# Mutating a nanobody against a Rhodanobacteraceae integrase

Target, an integrase from Rhodanobacteraceae: MTLRKPHSGKYLRPASEIALQSEQRLHKSLVRIGNDAAHYLRCFRTAHGRQLALNRVNAGIYVWTEAVWEHAPNRFQTMRKKRYTEHQPRIATLEANAARLYKGNPADYWCFPTLGDLDAFTDWYKAL

Starting nanobody, numbered sequentially rather than by an antibody scheme: QVKLQESGGGLVQPGESLTLSCAVSVRISSIDLLGWYRQAPGKQREMVASIDSDGSTKYLDSVKGRFTVSRDNTKNTVKLQMNSLKPEDTAIYYCNAFRDYPGFPGDYWGQGTQVTVSS

The two are predicted to dock like this:
Amino acid sequence: MTLRKPHSGKYLRPASEIALQSEQRLHKSLVRIGNDAAHYLRCFRTAHGRQLALNRVNAGIYVWTEAVWEHAPNRFQTMRKKRYTEHQPRIATLEANAARLYKGNPADYWCFPTLGDLDAFTDWYKAL
Amino acid sequence: QVKLQESGGGLVQPGESLTLSCAVSVRISSIDLLGWYRQAPGKQREMVASIDSDGSTKYLDSVKGRFTVSRDNTKNTVKLQMNSLKPEDTAIYYCNAFRDYPGFPGDYWGQGTQVTVSS
Repeated sequence: MTLRKPHSGKYLRPASEIALQSEQRLHKSLVRIGNDAAHYLRCFRTAHGRQLALNRVNAGIYVWTEAVWEHAPNRFQTMRKKRYTEHQPRIATLEANAARLYKGNPADYWCFPTLGDLDAFTDWYKAL
Repeated sequence: QVKLQESGGGLVQPGESLTLSCAVSVRISSIDLLGWYRQAPGKQREMVASIDSDGSTKYLDSVKGRFTVSRDNTKNTVKLQMNSLKPEDTAIYYCNAFRDYPGFPGDYWGQGTQVTVSS
């Protein structure tokens, strides 16, 4: 069986270095949830039960969160990439691994420029 | 695949204006977030301005009131009007498009265009 594609999208892309560093930080701060076999995501929850999912395969620090956009401190307002309504589709891996972030619920998608931004966001997010 | 090409950079005096333009290879109605980032030597890339599919805009605090992002769905372009330019605006400016093709969120970047405001 050949796995060839014109694009590299069908091959499992390795986790980026920054994604691995982000994962390490989140693992120290949050509770790991979801299936370890999920290639594209590493999922977490706060002590209060809010979910966060790290995109492992993009070059950069990209995460899904529950819909918290309206309450986020101003420093994070330029780091939002997309707000999903409860009806908008998104990566299917969320369904089994971080269901509060999947279709049926609103969610936010963020790109943090630095690990320091991720840490500051996580400290705020886990206090909610 | 989204391809982006910037134009309009150059050398200007403080207080002058420039308009940056970015040609996008796909219909920009299919793009979730379009915008401009900049990177000065020795600094991290920072978001300058963005415009979403609903037309809502966001700006870096230091450029609010001076810069305006806009898009033209007919010409398939996004523009950055930069007024009252200051030496600290000197940077390479990058066009950016974010699209979540359902299940495949991704950022796409242009090659950048240099803006230099003399000190």

Every structure here is computed rather than measured, and every verdict on binding is a prediction drawn from a modeled interface.

## Variant 1: P105N

P105N, in CDR3, is predicted to diminish binding sharply relative to the starting design. The binder's Pro105 rests against the target's Trp64 and Tyr109, whereas the asparagine variant finds no reliable placement. Proline stiffens a loop and offers aromatic rings a nonpolar surface, and losing either property may matter here.

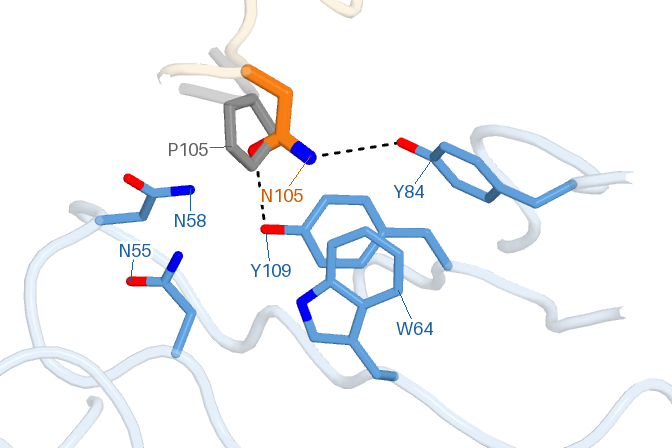
P105N near target Trp64 and Tyr109, with the old side chain gray, the new one orange and target residues blue. These views use one predicted model apiece and draw its polar contacts as dashes; the text goes by what most predictions agree on, which may be fewer bonds.

## Variant 2: G103A

G103A, also in CDR3, is expected to hurt badly. Glycine grazes the target's Arg90 and Ile91, while alanine brushes only Ile91. The nanobody shifts, gaining contacts with target Lys82 and Tyr40 but losing the packing of its Pro102 against target Pro89. Even one added methyl group may disfavor a loop shape that glycine allows.

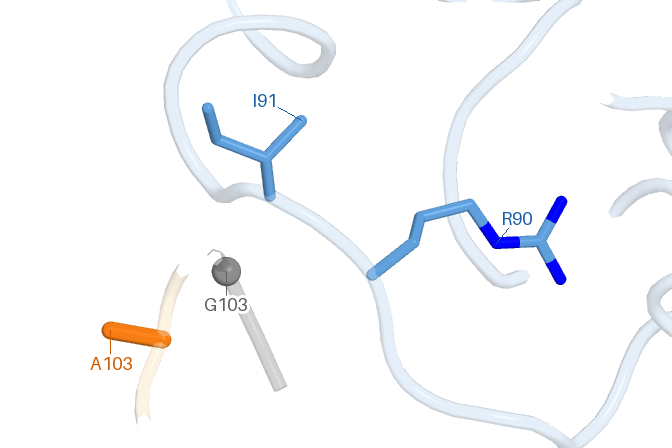
G103A beside target Arg90 and Ile91.

## Variant 3: K58G, F98I, P102Q and P105S

Combining K58G in CDR2 with F98I, P102Q and P105S in CDR3 is predicted to impair binding severely. Removing the binder's Lys58 should relieve repulsion from target Arg80. However, both prolines provide packing, as does Phe98 against target Lys81, Lys82 and Tyr109. No dependable complex emerges, and the blame cannot be assigned to one mutation.

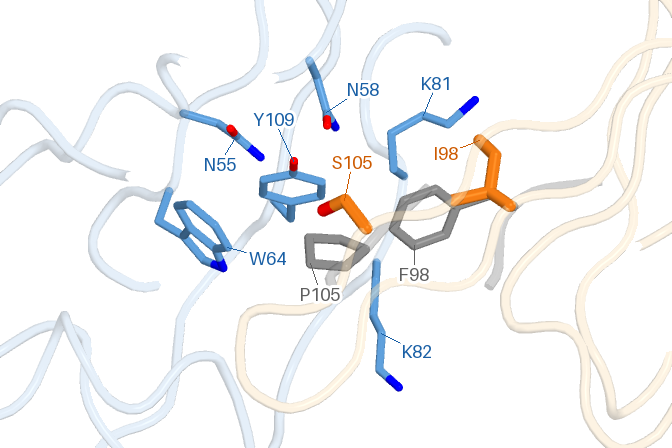
F98I and P105S laid onto the earlier pose, near target Trp64, Lys81, Lys82 and Tyr109.

## Variant 4: G103F

G103F is predicted to diminish binding. Where glycine makes only glancing contact, the new ring lies against target Pro89 and Arg90. As with alanine, though, the nanobody moves and its Pro102 loses its packing on Pro89. The added contact seems to cost more than it returns.

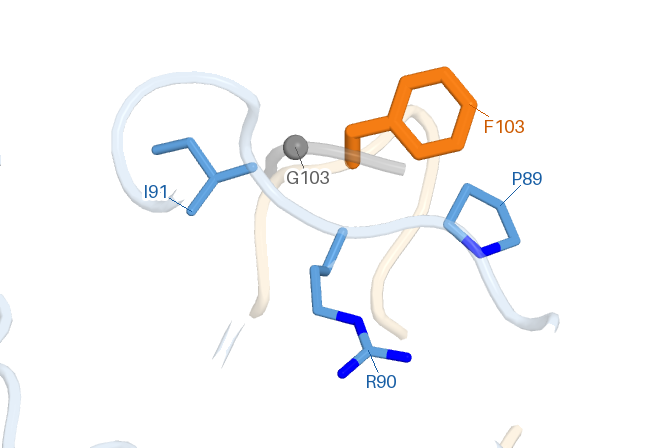
G103F with target Pro89, Arg90 and Ile91.

## Variant 5: D52E, Y59L, G103L and D107E

Together, D52E and Y59L in CDR2 and G103L and D107E in CDR3 are expected to hurt greatly. Of the residues replaced, Asp107 is the most engaged, with a hydrogen bond to target Tyr62 and a salt bridge to target Lys81. Glutamate's extra carbon could misplace that charge, but with four changes and no trustworthy pose, the cause stays open.

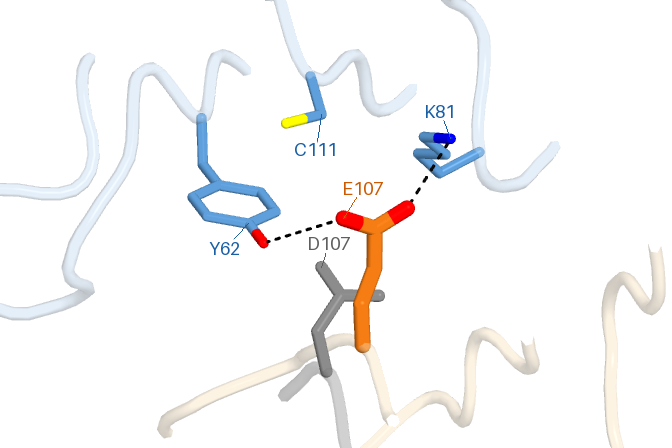
D107E near target Tyr62, Lys81 and Cys111.

## Variant 6: L33Q

L33Q, in CDR1, is predicted to improve binding, and this variant replaces the start as the running best. Leucine simply leans on target Lys81. Glutamine keeps that packing and adds hydrogen bonds to Lys81 and the backbone of target Arg80. Its amide probably satisfies polar groups to which leucine offers nothing.

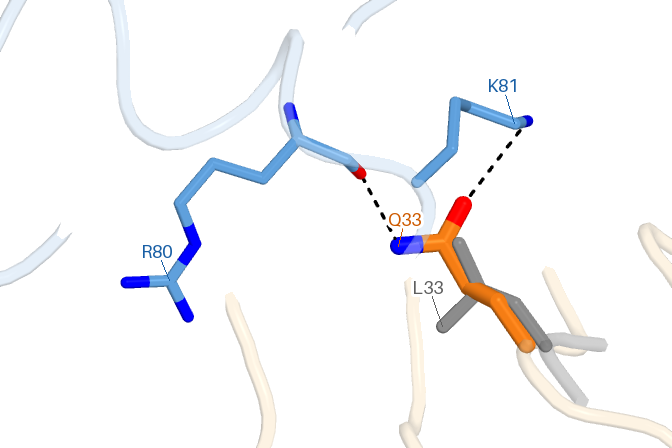
L33Q beside target Arg80 and Lys81.

## Variant 7: F98Y

Adding F98Y to the running best is predicted to impair binding heavily. The binder's Phe98 nestles among target Lys81, Lys82 and Tyr109, and with tyrosine no convincing bound arrangement appears. The only addition is a hydroxyl, which may lack room or a hydrogen-bonding partner.

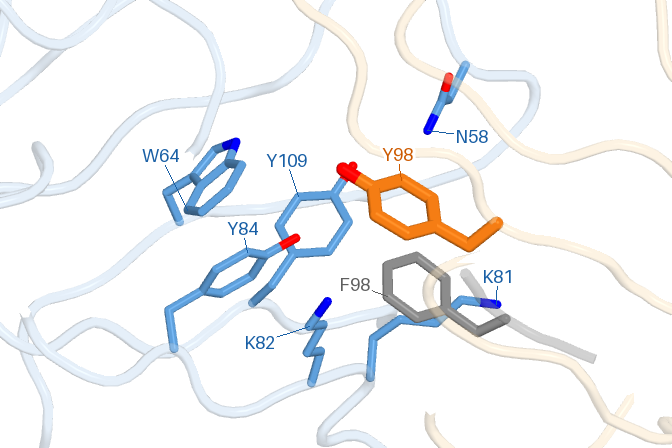
F98Y among target residues including Lys81, Lys82 and Tyr109.

## Variant 8: D107Y

D107Y is expected to hurt severely. Aspartate links CDR3 to target Tyr62 and Lys81, while the tyrosine variant cannot be placed with confidence. A bulky, neutral ring cannot form the salt bridge and may also crowd the site.

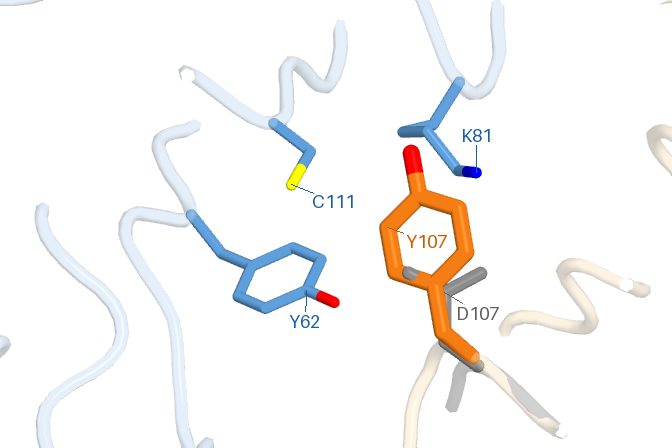
D107Y laid onto the earlier pose, near target Tyr62, Lys81 and Cys111.

## Variant 9: Q33F

Back in CDR1, Q33F is predicted to diminish binding greatly. Phenylalanine cannot reproduce glutamine's hydrogen bonds to target Arg80 and Lys81, and the pose becomes uncertain. Since nonpolar leucine does support a complex, the ring's size or shape probably adds to the problem.

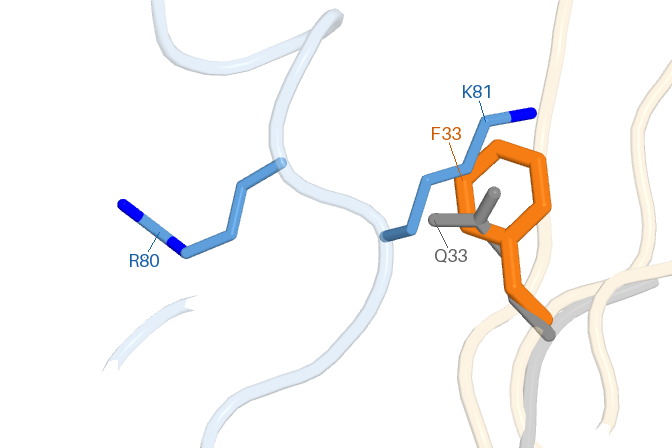
Q33F next to target Arg80 and Lys81.

## Variant 10: P102Y

The CDR3 mutation P102Y is predicted to boost binding, and it joins L33Q in the running best. Proline sits against target Pro89, whereas tyrosine only skims it, so the contacts do not explain the gain. Releasing proline's backbone constraint is one possibility.

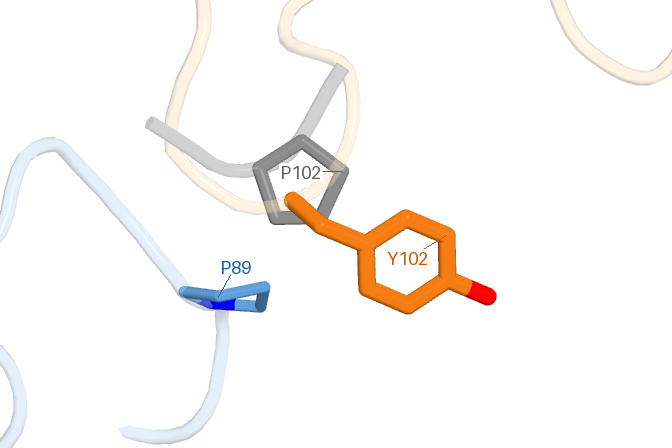
P102Y beside target Pro89.

## Variant 11: Y59S

Y59S, in CDR2, is predicted to leave binding about the same, so the running best keeps tyrosine. Both side chains make only faint contact with target Thr78, suggesting that the ring contributes little to the interface.

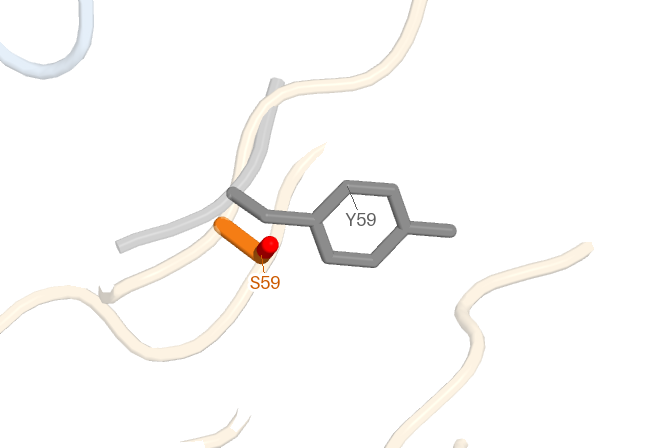
Y59S, with no target residue close enough to draw.

## Variant 12: F98Y, D100E, Y102A and G103Q

Changing CDR3 with F98Y, D100E, Y102A and G103Q is expected to hurt substantially. The binder's Asp100 normally lies against target Lys82 and Tyr84, hydrogen-bonding to the latter, but this variant gives no credible complex for comparison. F98Y is damaging alone and could account for the result, so little can be concluded about the others.

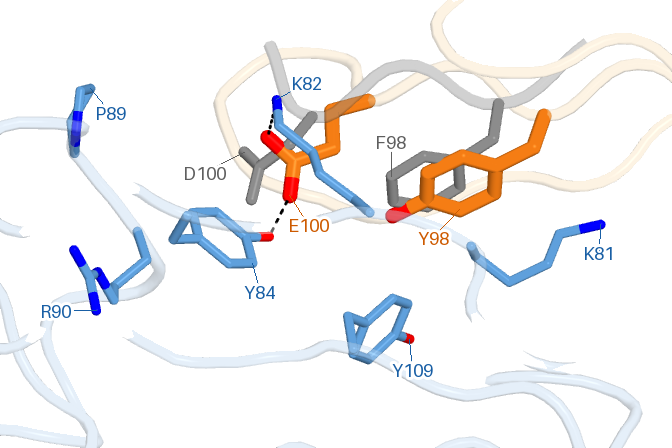
D100E and F98Y near target Lys81, Lys82, Tyr84 and Tyr109.

## Variant 13: P105N

On the running best carrying L33Q and P102Y, P105N is again predicted to impair binding strongly. This time a shifted pose is available. Asparagine hydrogen-bonds to target Tyr109, keeps packing against it and makes a backbone hydrogen bond to target Asn58, but gives up Trp64.

Elsewhere, contacts form with target Arg13, Asn55 and Lys82, while the binder's Asn96 loses its hydrogen bond to Lys81 and its Phe98 stops packing against Lys82. The new interactions apparently fail to repay those lost.

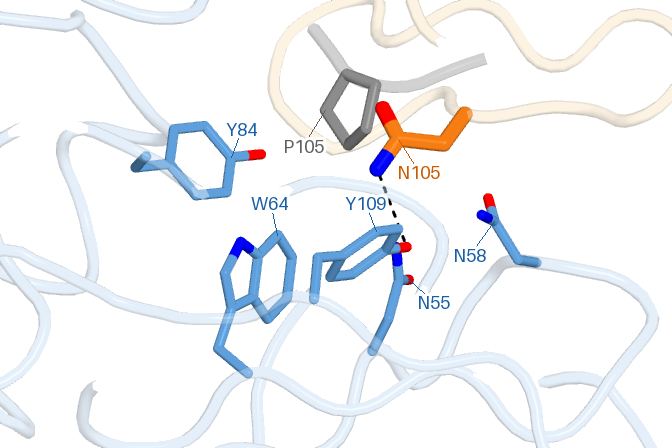
P105N with target Asn55, Asn58, Trp64, Tyr84 and Tyr109.

## Variant 14: Y59S, Y101L, F104R and P105N

Y59S in CDR2, combined with Y101L, F104R and P105N in CDR3, is expected to help, and all four are carried forward. Their direct contacts are slight. Ser59 grazes target Asn74 as well as Thr78, and Leu101, like the tyrosine it replaces, has no consistent partner. Arg104 brushes target Arg13 and Asn58, where phenylalanine has no lasting contact. Asn105 trades proline's aromatic packing for light contact with target Asn58 and Tyr62.

The benefit may come from a shift in pose. The binder's Asp52 now forms a salt bridge with target Arg80, and its Asp61 packs against and hydrogen-bonds to target Asn74, although its Phe98 loses packing on Lys82. No single mutation can take the credit. Alone, Y59S is neutral and P105N harmful, so a mutation's effect can depend on its company.

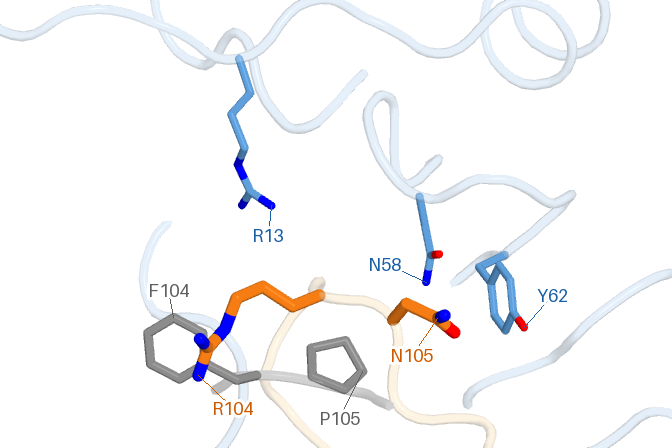
P105N and F104R near target Arg13, Asn58 and Tyr62, with the old binder laid onto the new pose.

## Variant 15: D107L

D107L is predicted to diminish binding, so aspartate stays. Leucine loses the salt bridge to target Lys81 and the hydrogen bond to target Tyr62, which it now merely grazes. The binder's Asn105 gains contacts, but its Asp61 and Asn96 lose their hydrogen bonds to target Asn74 and Lys81, respectively. Asp107 may therefore help position the wider interface.

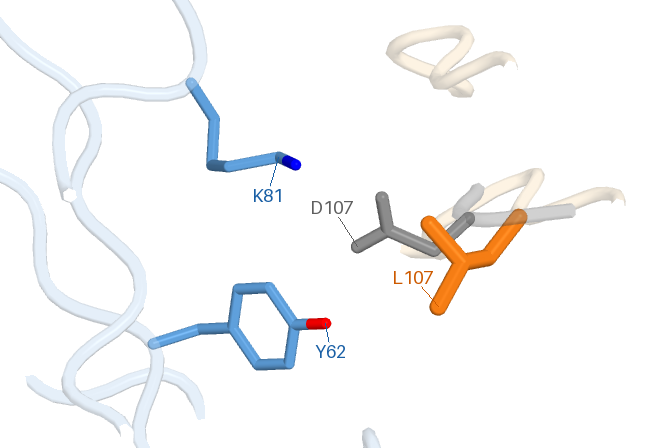
D107L beside target Tyr62 and Lys81.

## The overall best design

Variant 14 is the best overall. It carries L33Q, Y59S, Y101L, P102Y, F104R and P105N, and is predicted to bind far better than the start, with a confidently modeled interface.

Final sequence: QVKLQESGGGLVQPGESLTLSCAVSVRISSIDQLGWYRQAPGKQREMVASIDSDGSTKSLDSVKGRFTVSRDNTKNTVKLQMNSLKPEDTAIYYCNAFRDLYGRNGDYWGQGTQVTVSS

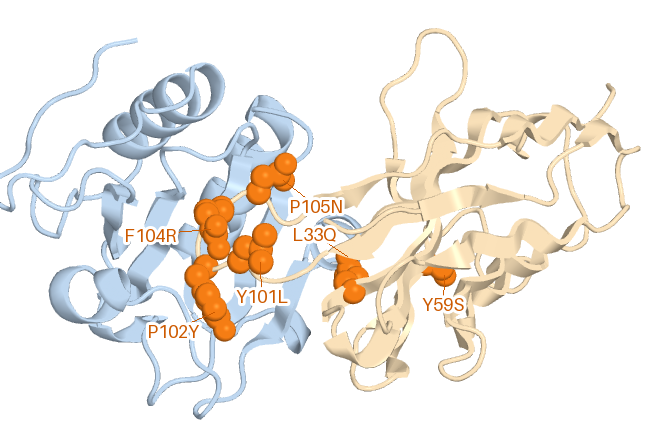
The final complex, with the target pale blue, the binder pale orange and side chains that differ from the start as orange spheres.

## What this target wants from a binder

The predictions favor acidic and polar partners for the target's basic stretch of Arg80, Lys81 and Lys82. The binder's Asp52, Asp107 and Asp32 form salt bridges with these in turn, and its Asp100 also engages Lys82 and Tyr84. Target Lys81 is the hub, making further hydrogen bonds with the binder's Gln33, Tyr37 and Asn96. Glutamine is preferred to leucine or phenylalanine at position 33, and aspartate to leucine or tyrosine at 107.

Around this network, the models favor well-fitted packing: binder Phe98 against target Lys81 and Tyr109, Met47 against target Thr78, and Tyr102, in the final pose, against target Pro89, Arg90 and Ile91. The framework's Asp61 adds a hydrogen bond to target Asn74.

The predictions argue against adding a hydroxyl at binder position 98, replacing Gly103 with something larger, or removing the charge at 107. They accept asparagine in place of Pro105 only alongside the other mutations of variant 14. They also caution against pursuing a new contact without checking what the resulting pose gives up.